# Interface edits in an antibody Fv against a bacterial Trm112 family protein

Target, a bacterial Trm112 family protein: MISKDLLDILCCPETKADLVLEGDSLISTDKATRRKYRIENDIPIMLIEESLQLTEDEWKQIMLKHGKPTE

Starting Fv, numbered sequentially along its heavy (H:) and light (L:) chains: VH: QVQLVQSGAEVKKPGSSVKVSCKASGGTFSNYAISWVRQAPGQGLEWMGGIYVLYGKTNYAQKFQGRVTITADESSAYMELSSLRSEDTAVYYCATGDFYAVLGLFDYWGQGTLVTVSS VL: DIQMTQSPSTLSASVGDRVTITCRASQNVKKFLAWYQQKPGKAPNLLIYKASTLQTGVPSRFSGSGSGTEFTLTISSLQPDDLATYYCQQFFLPVTFGQGTKVEVK

This is the structural model for those sequences.
Amino acid sequence: MISKDLLDILCCPETKADLVLEGDSLISTDKATRRKYRIENDIPIMLIEESLQLTEDEWKQIMLKHGKPTE
Amino acid sequence: QVQLVQSGAEVKKPGSSVKVSCKASGGTFSNYAISWVRQAPGQGLEWMGGIYVLYGKTNYAQKFQGRVTITADESSAYMELSSLRSEDTAVYYCATGDFYAVLGLFDYWGQGTLVTVSS
Amino acid sequence: DIQMTQSPSTLSASVGDRVTITCRASQNVKKFLAWYQQKPGKAPNLLIYKASTLQTGVPSRFSGSGSGTEFTLTISSLQPDDLATYYCQQFFLPVTFGQGTKVEVK
């Protein structure tokens, strides 16, 4: 599991938006880009070209779960 | 916990290249993000670029794009700077930290490698 | 690129003085700012990350504050061991450092 200390010093490399930890992934709180960065062996893969883009519905559900704005 | 040991000082002629090594011990090397930072005599710190060892991805400062190449193998990172000029005379440091995905936060530094460029 | 500007460039102080160094970023860097201490002939040491979090082993007389574009490093009571050059650094890519602040004995 990645540490809270690491999470607190990471941001989305595309937009600088905050990230939330969901399962084995870090999800950008930026609605327009909705990036998902996987975590492998406790190391976040913070590369845009290795990321996925969530659908608005997937992203919104994750934001709601973490108490983050959906708009 | 991780120790970074760099190769020895070098004297180079203008127009040549230099390759500095940085051997890591302690920890799992593939987990680290290794950066290279230089410091000209009497001057401040200047980030050159770095590598996320696990996936081999590099980032370079714009100033050095095209002249610097950063690579890594199983236990070492390397920085090669080409087309050397006198302004490249500096101490070159490798640096890393315990925050593996963060290329720019440096808990651990190598001892530095003086590269002198003179005719 | 995000430019980091430190002030002052050089500072003379006596042991026991309160020392304040400021750092300004050309763009909002949130709290993604670090401070380093460097003594002559040595590699830098990380003092503070995330603007205000002390690195393990750093004396409590060091503190950091600020967010966005304005940041401060404070040494509450300068000790002989604190005579060094201090650098701020933002850690978005590409990484950039301030030009440094040399702290000298008055």
């Amino acid at each position: 599991m990645i540490s809270k200390d690491l999470l607190d010093i990471l941001c989305c490399p595309e937009t600088k938006a905050d990230l939330v930890l969901e399962g084995d992934s870090l999800i950008s709180t930026d609605k327009a880009t909705r990036r998902k960065y996987r975590i492998e062996n406790d190391i976040p893969i913070m590369l845009i070209e290795e990321s996925l883009q969530l659908t608005e519905d997937e992203w919104k559900q994750i934001m709601l779960k973490h108490g983050k704005p959906t708009e | 916990q991780v120790q970074l040991v760099q190769s020895g000082a070098e004297v180079k002629k203008p127009g040549s290249s230099v390759k500095v090594s940085c051997k890591a011990s302690g920890g799992t090397f593939s987990n680290y993000a290794i950066s290279w930072v230089r410091q000209a005599p009497g001057q401040g710190l200047e980030w050159m670029g770095g590598i996320y060892v696990l996936y081999g991805k590099t980032n370079y400062a714009q100033k050095f794009q095209g002249r610097v190449t950063i690579t890594a193998d199983e236990s070492s990172a390397y920085m090669e700077l080409s087309s050397l000029r006198s302004e490249d005379t500096a101490v070159y440091y490798c640096a890393t930290g315990d925050f593996y995905a963060v290329l720019g936060l440096f808990d651990y530094w190598g001892q530095g490698t003086l590269v002198t460029v003179s005719s | 690129d995000i430019q980091m500007t430190q002030s002052p460039s050089t500072l003379s102080a006596s042991v026991g003085d309160r020392v304040t160094i400021t750092c300004r970023a050309s763009q909002n860097v949130k709290k993604f700012l670090a401070w380093y201490q460097q003594k002559p002939g040595k590699a830098p040491n990380l003092l503070i990350y995330k603007a205000s979090t002390l690195q393990t082993g750093v004396p409590s007389r060091f503190s950091g504050s600020g967010s966005g574009t304005e940041f401060t490093l404070t040494i509450s009571s300068l000790q002989p061991d604190d005579l060094a050059t201090y650098y701020c650094q933002q850690f978005f890519l590409p990484v950039t450092f301030g030009q440094g602040t040399k702290v000298e004995v008055k």

All structures and binding outcomes described here were predicted by computation, and none was measured in an assay.

## Step 1. H:Phe99Met/H:Ala101Asp

Both edits fell in CDR-H3, where H:Phe99 rested against target Asp5, Leu6 and Ile9, and H:Ala101 against target Pro44. Predicted recognition of the target was far poorer in this variant, and the starting design remained the reference. No reliable complex emerged. Losing the aromatic ring or placing a charge beside a nonpolar surface could each have been responsible.

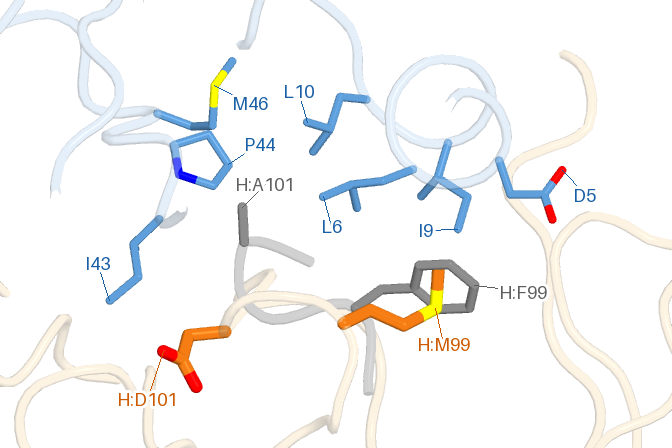
H:Phe99Met/H:Ala101Asp near target Asp5, Leu6, Ile9 and Pro44, with old side chains in gray, new ones in orange and target residues in blue. Throughout, dashed lines are the polar contacts of just the one model drawn; the text counts only contacts that most of the models share.

## Step 2. H:Asn31Leu/L:Phe92Tyr

H:Asn31 in CDR-H1 contacted target Ile43, while L:Phe92 in CDR-L3 lay against target Cys11 and Lys16. The change greatly decreased the binder's computed affinity and was discarded. The variant could not be placed with confidence, so contacts offered no explanation.

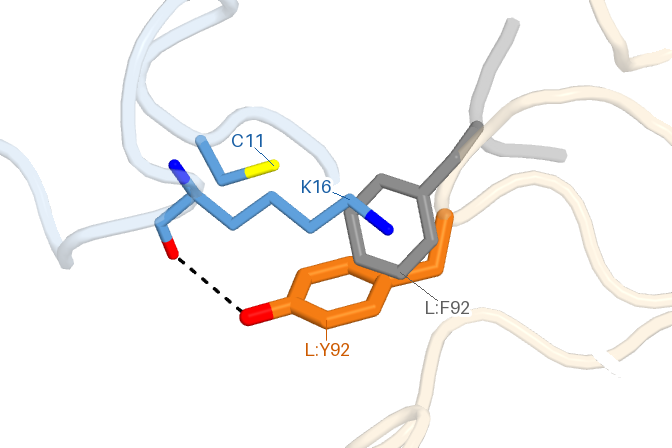
L:Phe92Tyr beside target Cys11 and Lys16.

## Step 3. H:Tyr55Arg/L:Phe92Leu

Two aromatics were replaced: H:Tyr55 in CDR-H2, which covered target Ile45 and Leu47, and L:Phe92, which met target Cys11 and Lys16. The pair was predicted to give a worse binder and was dropped. H:Arg55 formed salt bridges with target Glu40 and Glu50, but approached the like-charged Arg38 and lost Ile45. L:Leu92 kept only target Lys16. The new ion pairs apparently did not repay the reduced packing and possible repulsion.

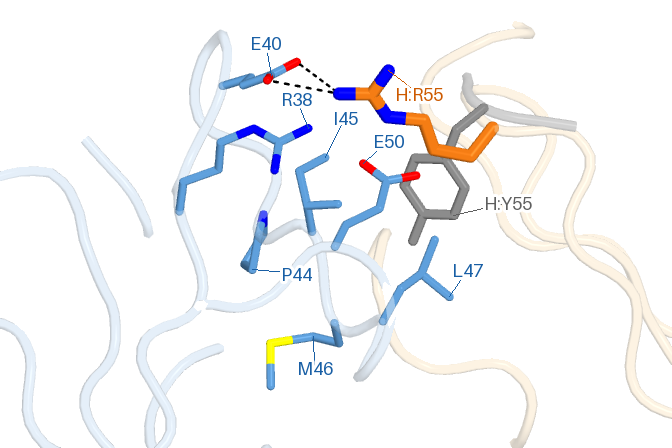
H:Tyr55Arg among target Arg38, Glu40, Ile45, Leu47 and Glu50.

## Step 4. H:Phe99Lys/L:Tyr49Asn

H:Phe99 lay on the target helix bearing Asp5, Leu6 and Ile9, and the framework residue L:Tyr49 grazed target Asp5 and Ile9. The variant's expected affinity sank far below that of the reference, which was retained. No dependable binding mode was found. Lysine might complement an aspartate, but was probably ill suited to the neighbouring leucine and isoleucine.

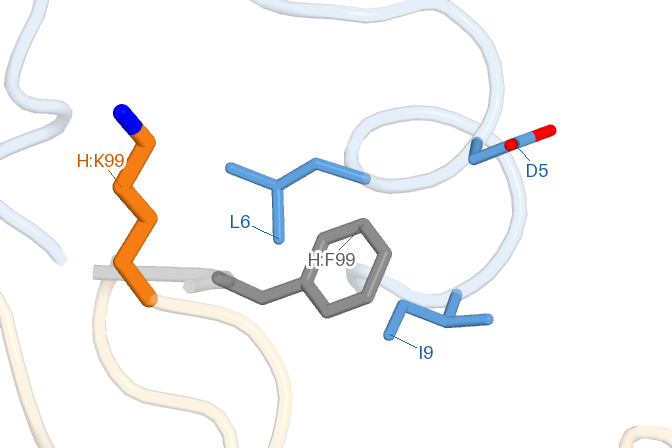
H:Phe99Lys beside target Asp5, Leu6 and Ile9.

## Step 5. H:Phe99Met/L:Lys50Met

Methionine replaced both H:Phe99, on the target helix, and L:Lys50 in CDR-L2, which touched target Ile9 and formed a salt bridge with Asp8. Modelled recognition was much poorer, and neither edit was kept. The geometry was uncertain, though removing a ring and an ion pair together may have loosened the hold on this helix.

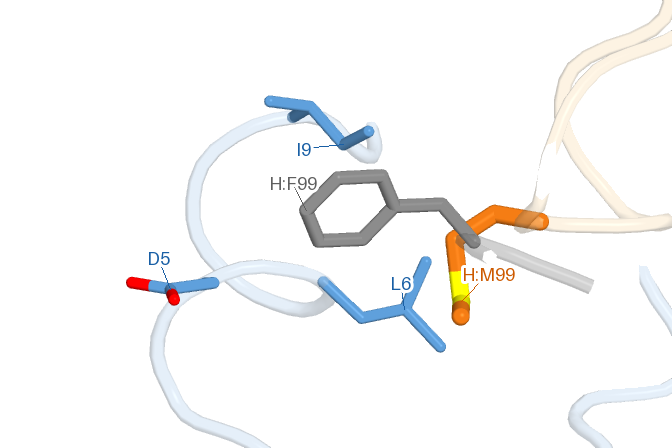
H:Phe99Met with target Asp5, Leu6 and Ile9.

## Step 6. H:Tyr55Glu/H:Phe99Arg

Charged residues replaced H:Tyr55, on target Ile45 and Leu47, and H:Phe99, on the target helix. This sharply decreased predicted affinity, leaving the reference unchanged. No convincing complex was obtained. Both sites faced largely aliphatic surfaces, where stripping water from a charge was likely to be costly.

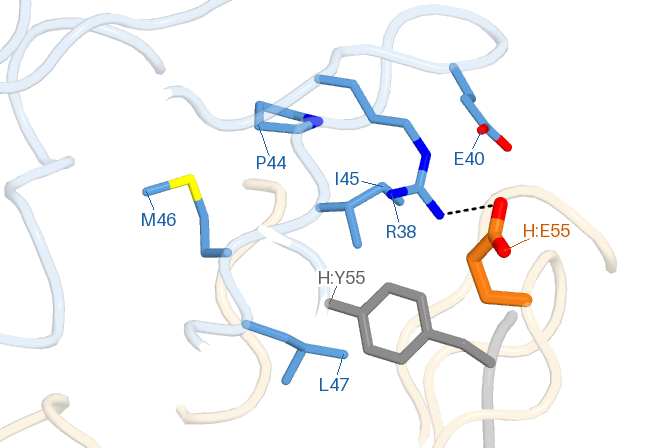
H:Tyr55Glu near target Arg38, Glu40, Ile45 and Leu47.

## Step 7. H:Tyr100Ser/H:Ala101Leu

In CDR-H3, H:Tyr100 contacted target Ile43 and H:Ala101 contacted target Pro44. The variant was classed as a weaker predicted binder and set aside. H:Leu101 reached both target residues, whereas H:Ser100 made no persistent contact. The added leucine bulk seemingly could not stand in for the tyrosine.

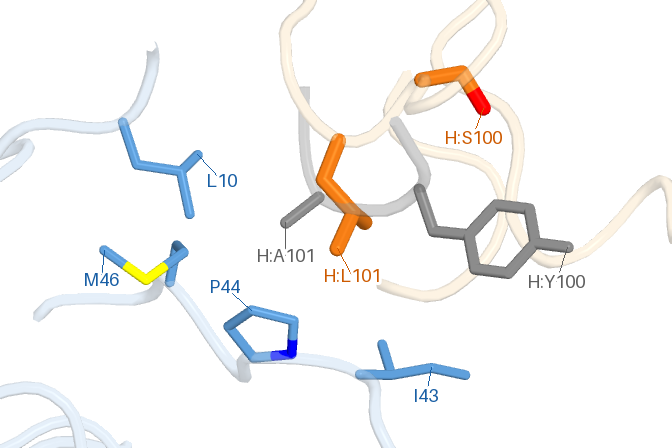
H:Tyr100Ser/H:Ala101Leu near target Leu10, Ile43, Pro44 and Met46.

## Step 8. H:Asn31Tyr/L:Lys50Leu

H:Asn31 touched target Ile43, and L:Lys50 lay along target Asp8 and Ile9, pairing with the aspartate. Computed affinity fell below that of the reference, still the starting design. H:Tyr31 gained no new partner, and L:Leu50 retained only target Ile9. Losing the interaction with target Asp8 was a plausible cause, although the edits were not separated.

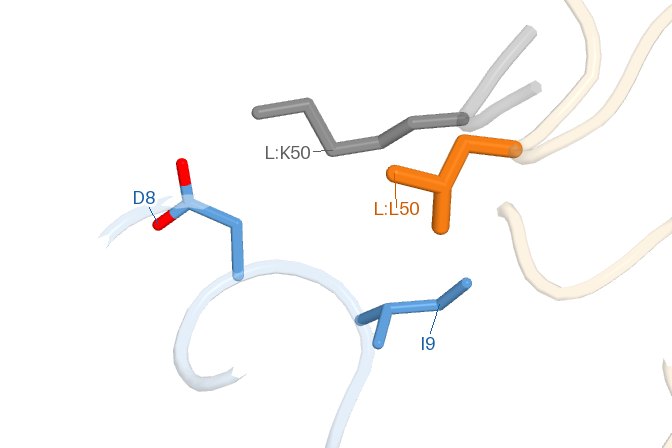
L:Lys50Leu beside target Asp8 and Ile9.

## Step 9. H:Leu54Phe/L:Lys50Arg

H:Leu54 in CDR-H2 contacted target Ile43, while L:Lys50 engaged target Asp8 and Ile9. Predicted recognition was better in this variant, which became the reference. H:Phe54 spanned target Ile43 and Ile45, and the adjacent H:Tyr55 gained a hydrogen bond to the backbone of target Met46. L:Arg50 kept both partners, exchanging the salt bridge for a hydrogen bond to the backbone of target Asp8. Broader nonpolar coverage and the new hydrogen bonds may both have contributed.

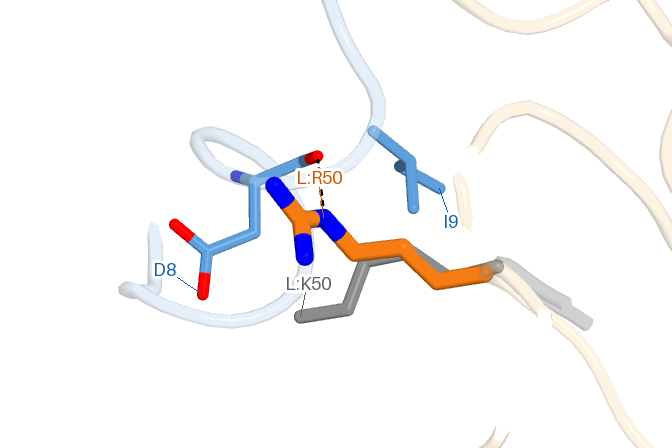
L:Lys50Arg beside target Asp8 and Ile9.

## Step 10. H:Phe54Met/H:Tyr55Phe

H:Phe54 covered target Ile43 and Ile45. H:Tyr55 lay on target Ile45 and Leu47 and hydrogen-bonded to the backbone of Pro44 and Met46. The change greatly reduced modelled affinity and was not adopted. H:Met54 only brushed target Ile43, and H:Phe55, lacking the hydroxyl, kept Ile45 alone. This target loop seemed to favor broad rings combined with a hydrogen-bonding group.

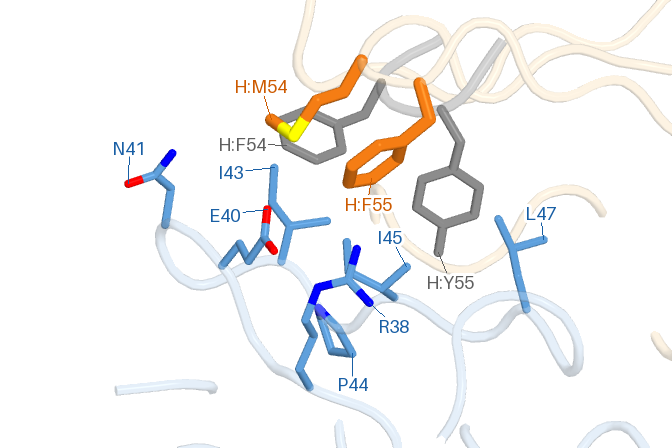
H:Phe54Met/H:Tyr55Phe along target Ile43, Pro44, Ile45 and Leu47.

## Step 11. H:Phe54Leu/L:Phe92Tyr

H:Phe54, on target Ile43 and Ile45, reverted to leucine, and L:Phe92, on target Cys11 and Lys16, acquired a hydroxyl. The prediction was a far worse binder, so the reference stood. L:Tyr92 kept its packing and added backbone hydrogen bonding with target Lys16. However, H:Leu54 had no stable contact, and H:Tyr55 lost both hydrogen bonds. A weakened CDR-H2 was a likely cause, though L:Tyr92, also present in step 2, could not be cleared.

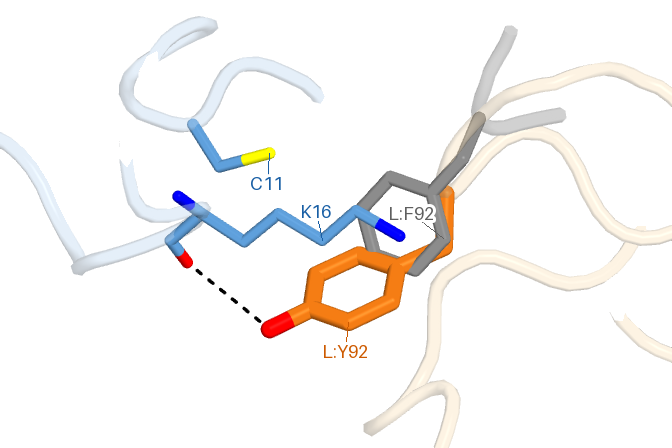
L:Phe92Tyr with target Cys11 and Lys16.

## Step 12. H:Leu105Val/L:Leu93Asp

H:Leu105 in CDR-H3 only skimmed target Ile9, and L:Leu93 in CDR-L3 had no consistent partner. The variant's predicted affinity rose above that of the reference, and both edits were carried forward. L:Asp93 lay against target Lys16 and formed a salt bridge with it, while H:Val105 made no lasting contact. The new ion pair probably helped, even as another, between H:Lys57 and target Glu49, disappeared.

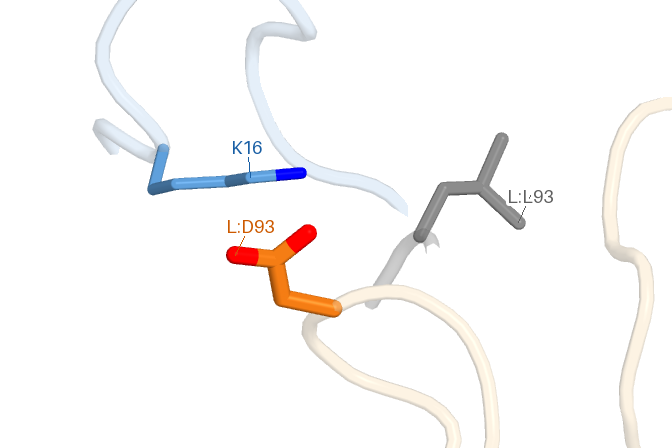
L:Leu93Asp beside target Lys16.

## Step 13. H:Tyr55Arg/L:Phe91Ala

H:Tyr55 rested on target Ile45 and Leu47, and L:Phe91 in CDR-L3 on target Ile9. Computed recognition was far poorer, and the variant was rejected. Its position on the target was unresolved. Removing a ring from each of two hydrophobic patches presumably cost too much packing.

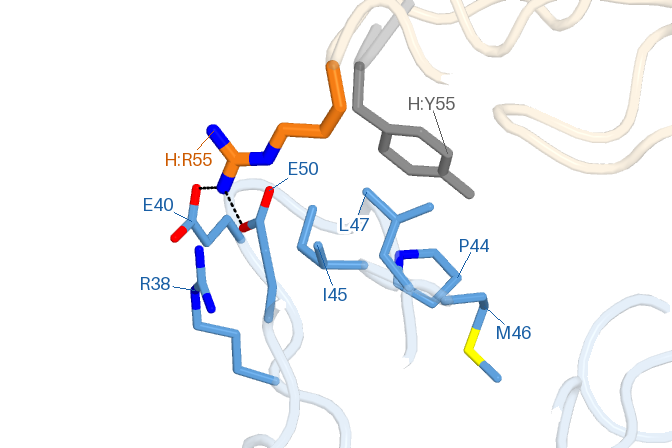
H:Tyr55Arg near target Arg38, Glu40, Ile45, Leu47 and Glu50.

## Step 14. H:Asn31Arg/H:Tyr100Val

H:Asn31 and H:Tyr100 both contacted target Ile43. The change increased the binder's expected affinity, giving a new reference. H:Arg31 preserved that contact and added a hydrogen bond to the backbone of target Asn41. H:Val100 lightly touched target Leu6, Asp42, Ile43 and Pro44. Arginine's long stem and polar tip may have suited this loop, although its contribution was not isolated from the valine's.

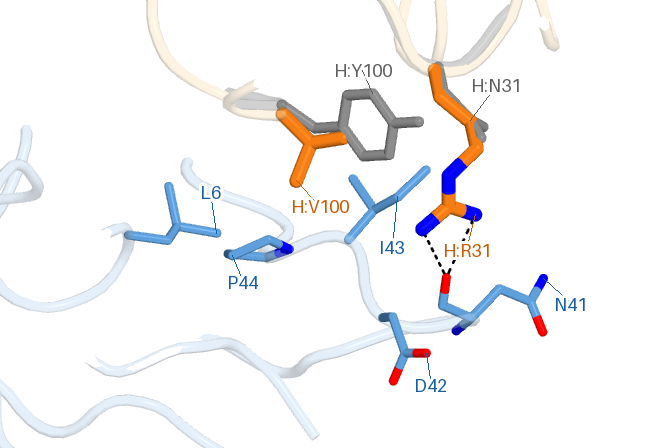
H:Asn31Arg/H:Tyr100Val among target Leu6, Asn41, Asp42, Ile43 and Pro44.

## Step 15. L:Lys30Tyr/L:Phe32Leu

In CDR-L1, L:Lys30 formed a salt bridge with target Asp18 and a hydrogen bond to the backbone of Lys16. L:Phe32 covered target Ile9, Leu10 and Cys11. The pair was predicted to bind much more weakly and was discarded. L:Tyr30 found no steady partner, L:Leu32 reached only target Ile9, and L:Phe92 lost a backbone hydrogen bond to target Lys16. Polar and nonpolar losses probably compounded each other.

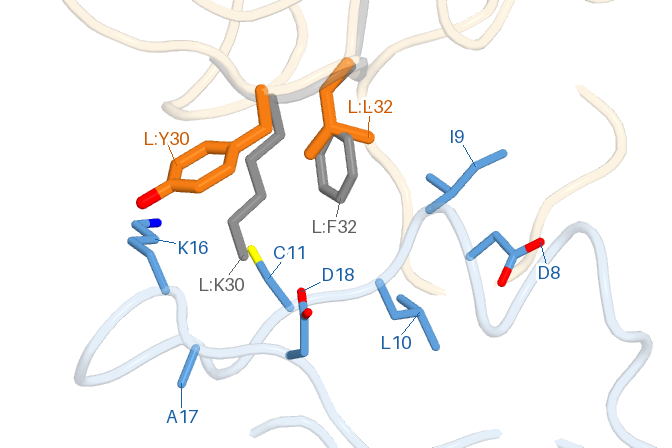
L:Lys30Tyr/L:Phe32Leu near target Ile9, Leu10, Cys11, Lys16 and Asp18.

## Step 16. L:Phe32Gly/L:Asp93Arg

L:Phe32 spanned target Ile9 to Cys11, and L:Asp93 paired with target Lys16. Modelled affinity dropped far below that of the reference, which was kept. No trustworthy structure resulted. Glycine presumably left a packing gap, while arginine may have repelled the target lysine.

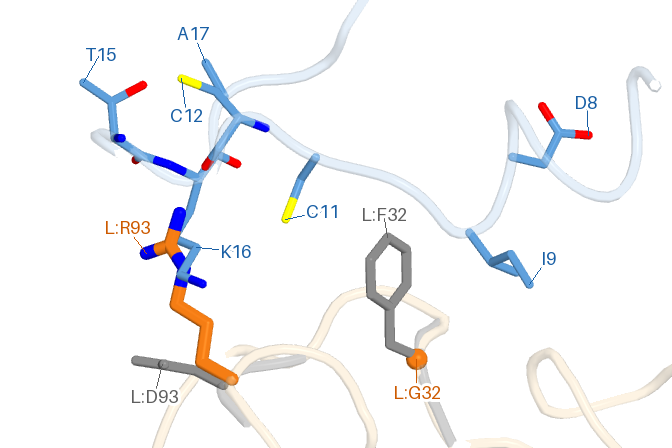
L:Phe32Gly/L:Asp93Arg laid onto the earlier design's pose, near target Ile9, Cys11 and Lys16.

## Step 17. H:Phe99Tyr/L:Asp93Val

H:Phe99 contacted target Asp5, Leu6 and Ile9, while L:Asp93 held its salt bridge to target Lys16. Predicted recognition was poorer, and the edits were not retained. H:Tyr99 kept the same partners. L:Val93 still touched target Lys16, but the salt bridge was gone, as was the backbone hydrogen bond from L:Phe92. These losses were the likelier explanation, though a cost from the added hydroxyl remained possible.

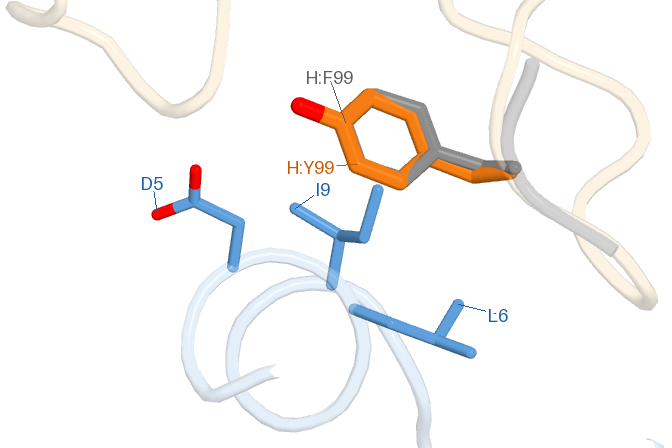
H:Phe99Tyr beside target Asp5, Leu6 and Ile9.

## What the predictions favored

The best design was the reference from step 14, predicted to bind far better than the starting Fv. It carried H:Asn31Arg/H:Leu54Phe/H:Tyr100Val/H:Leu105Val and L:Lys50Arg/L:Leu93Asp.

Final sequence: VH: QVQLVQSGAEVKKPGSSVKVSCKASGGTFSRYAISWVRQAPGQGLEWMGGIYVFYGKTNYAQKFQGRVTITADESSAYMELSSLRSEDTAVYYCATGDFVAVLGVFDYWGQGTLVTVSS VL: DIQMTQSPSTLSASVGDRVTITCRASQNVKKFLAWYQQKPGKAPNLLIYRASTLQTGVPSRFSGSGSGTEFTLTISSLQPDDLATYYCQQFFDPVTFGQGTKVEVK

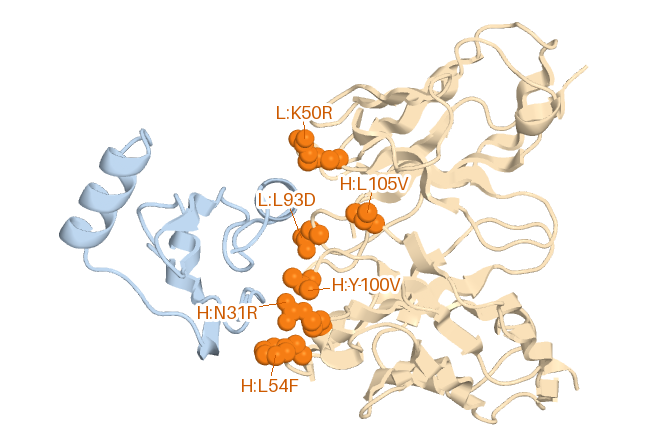
The whole final complex, with the target in pale blue, the binder in pale orange and side chains that differ from the start as orange spheres.

Because edits always came in pairs, preferences at single positions remained inferences. The predictions favored aromatic cover over two hydrophobic regions. H:Phe99, L:Phe32 and L:Phe91, supported by H:Val102, gathered around target Ile9, while H:Phe54 and H:Tyr55 covered target Ile43, Ile45 and Leu47.

Around these regions, the favored side chains were charged and had specific partners. L:Lys30 paired with target Asp18, and L:Asp93 with target Lys16, against which L:Phe92 also lay. Long basic residues suited the other two sites, with L:Arg50 alongside target Asp8 and H:Arg31 reaching the backbone of target Asn41. Smaller side chains were accommodated as H:Val100 and H:Val105.

The predictions disfavored variants that put charge in place of H:Tyr55, H:Phe99 or H:Ala101, removed the rings of H:Phe54, H:Phe99, L:Phe32, L:Phe91 or L:Phe92, or gave up the charges complementing target Asp8, Lys16 and Asp18.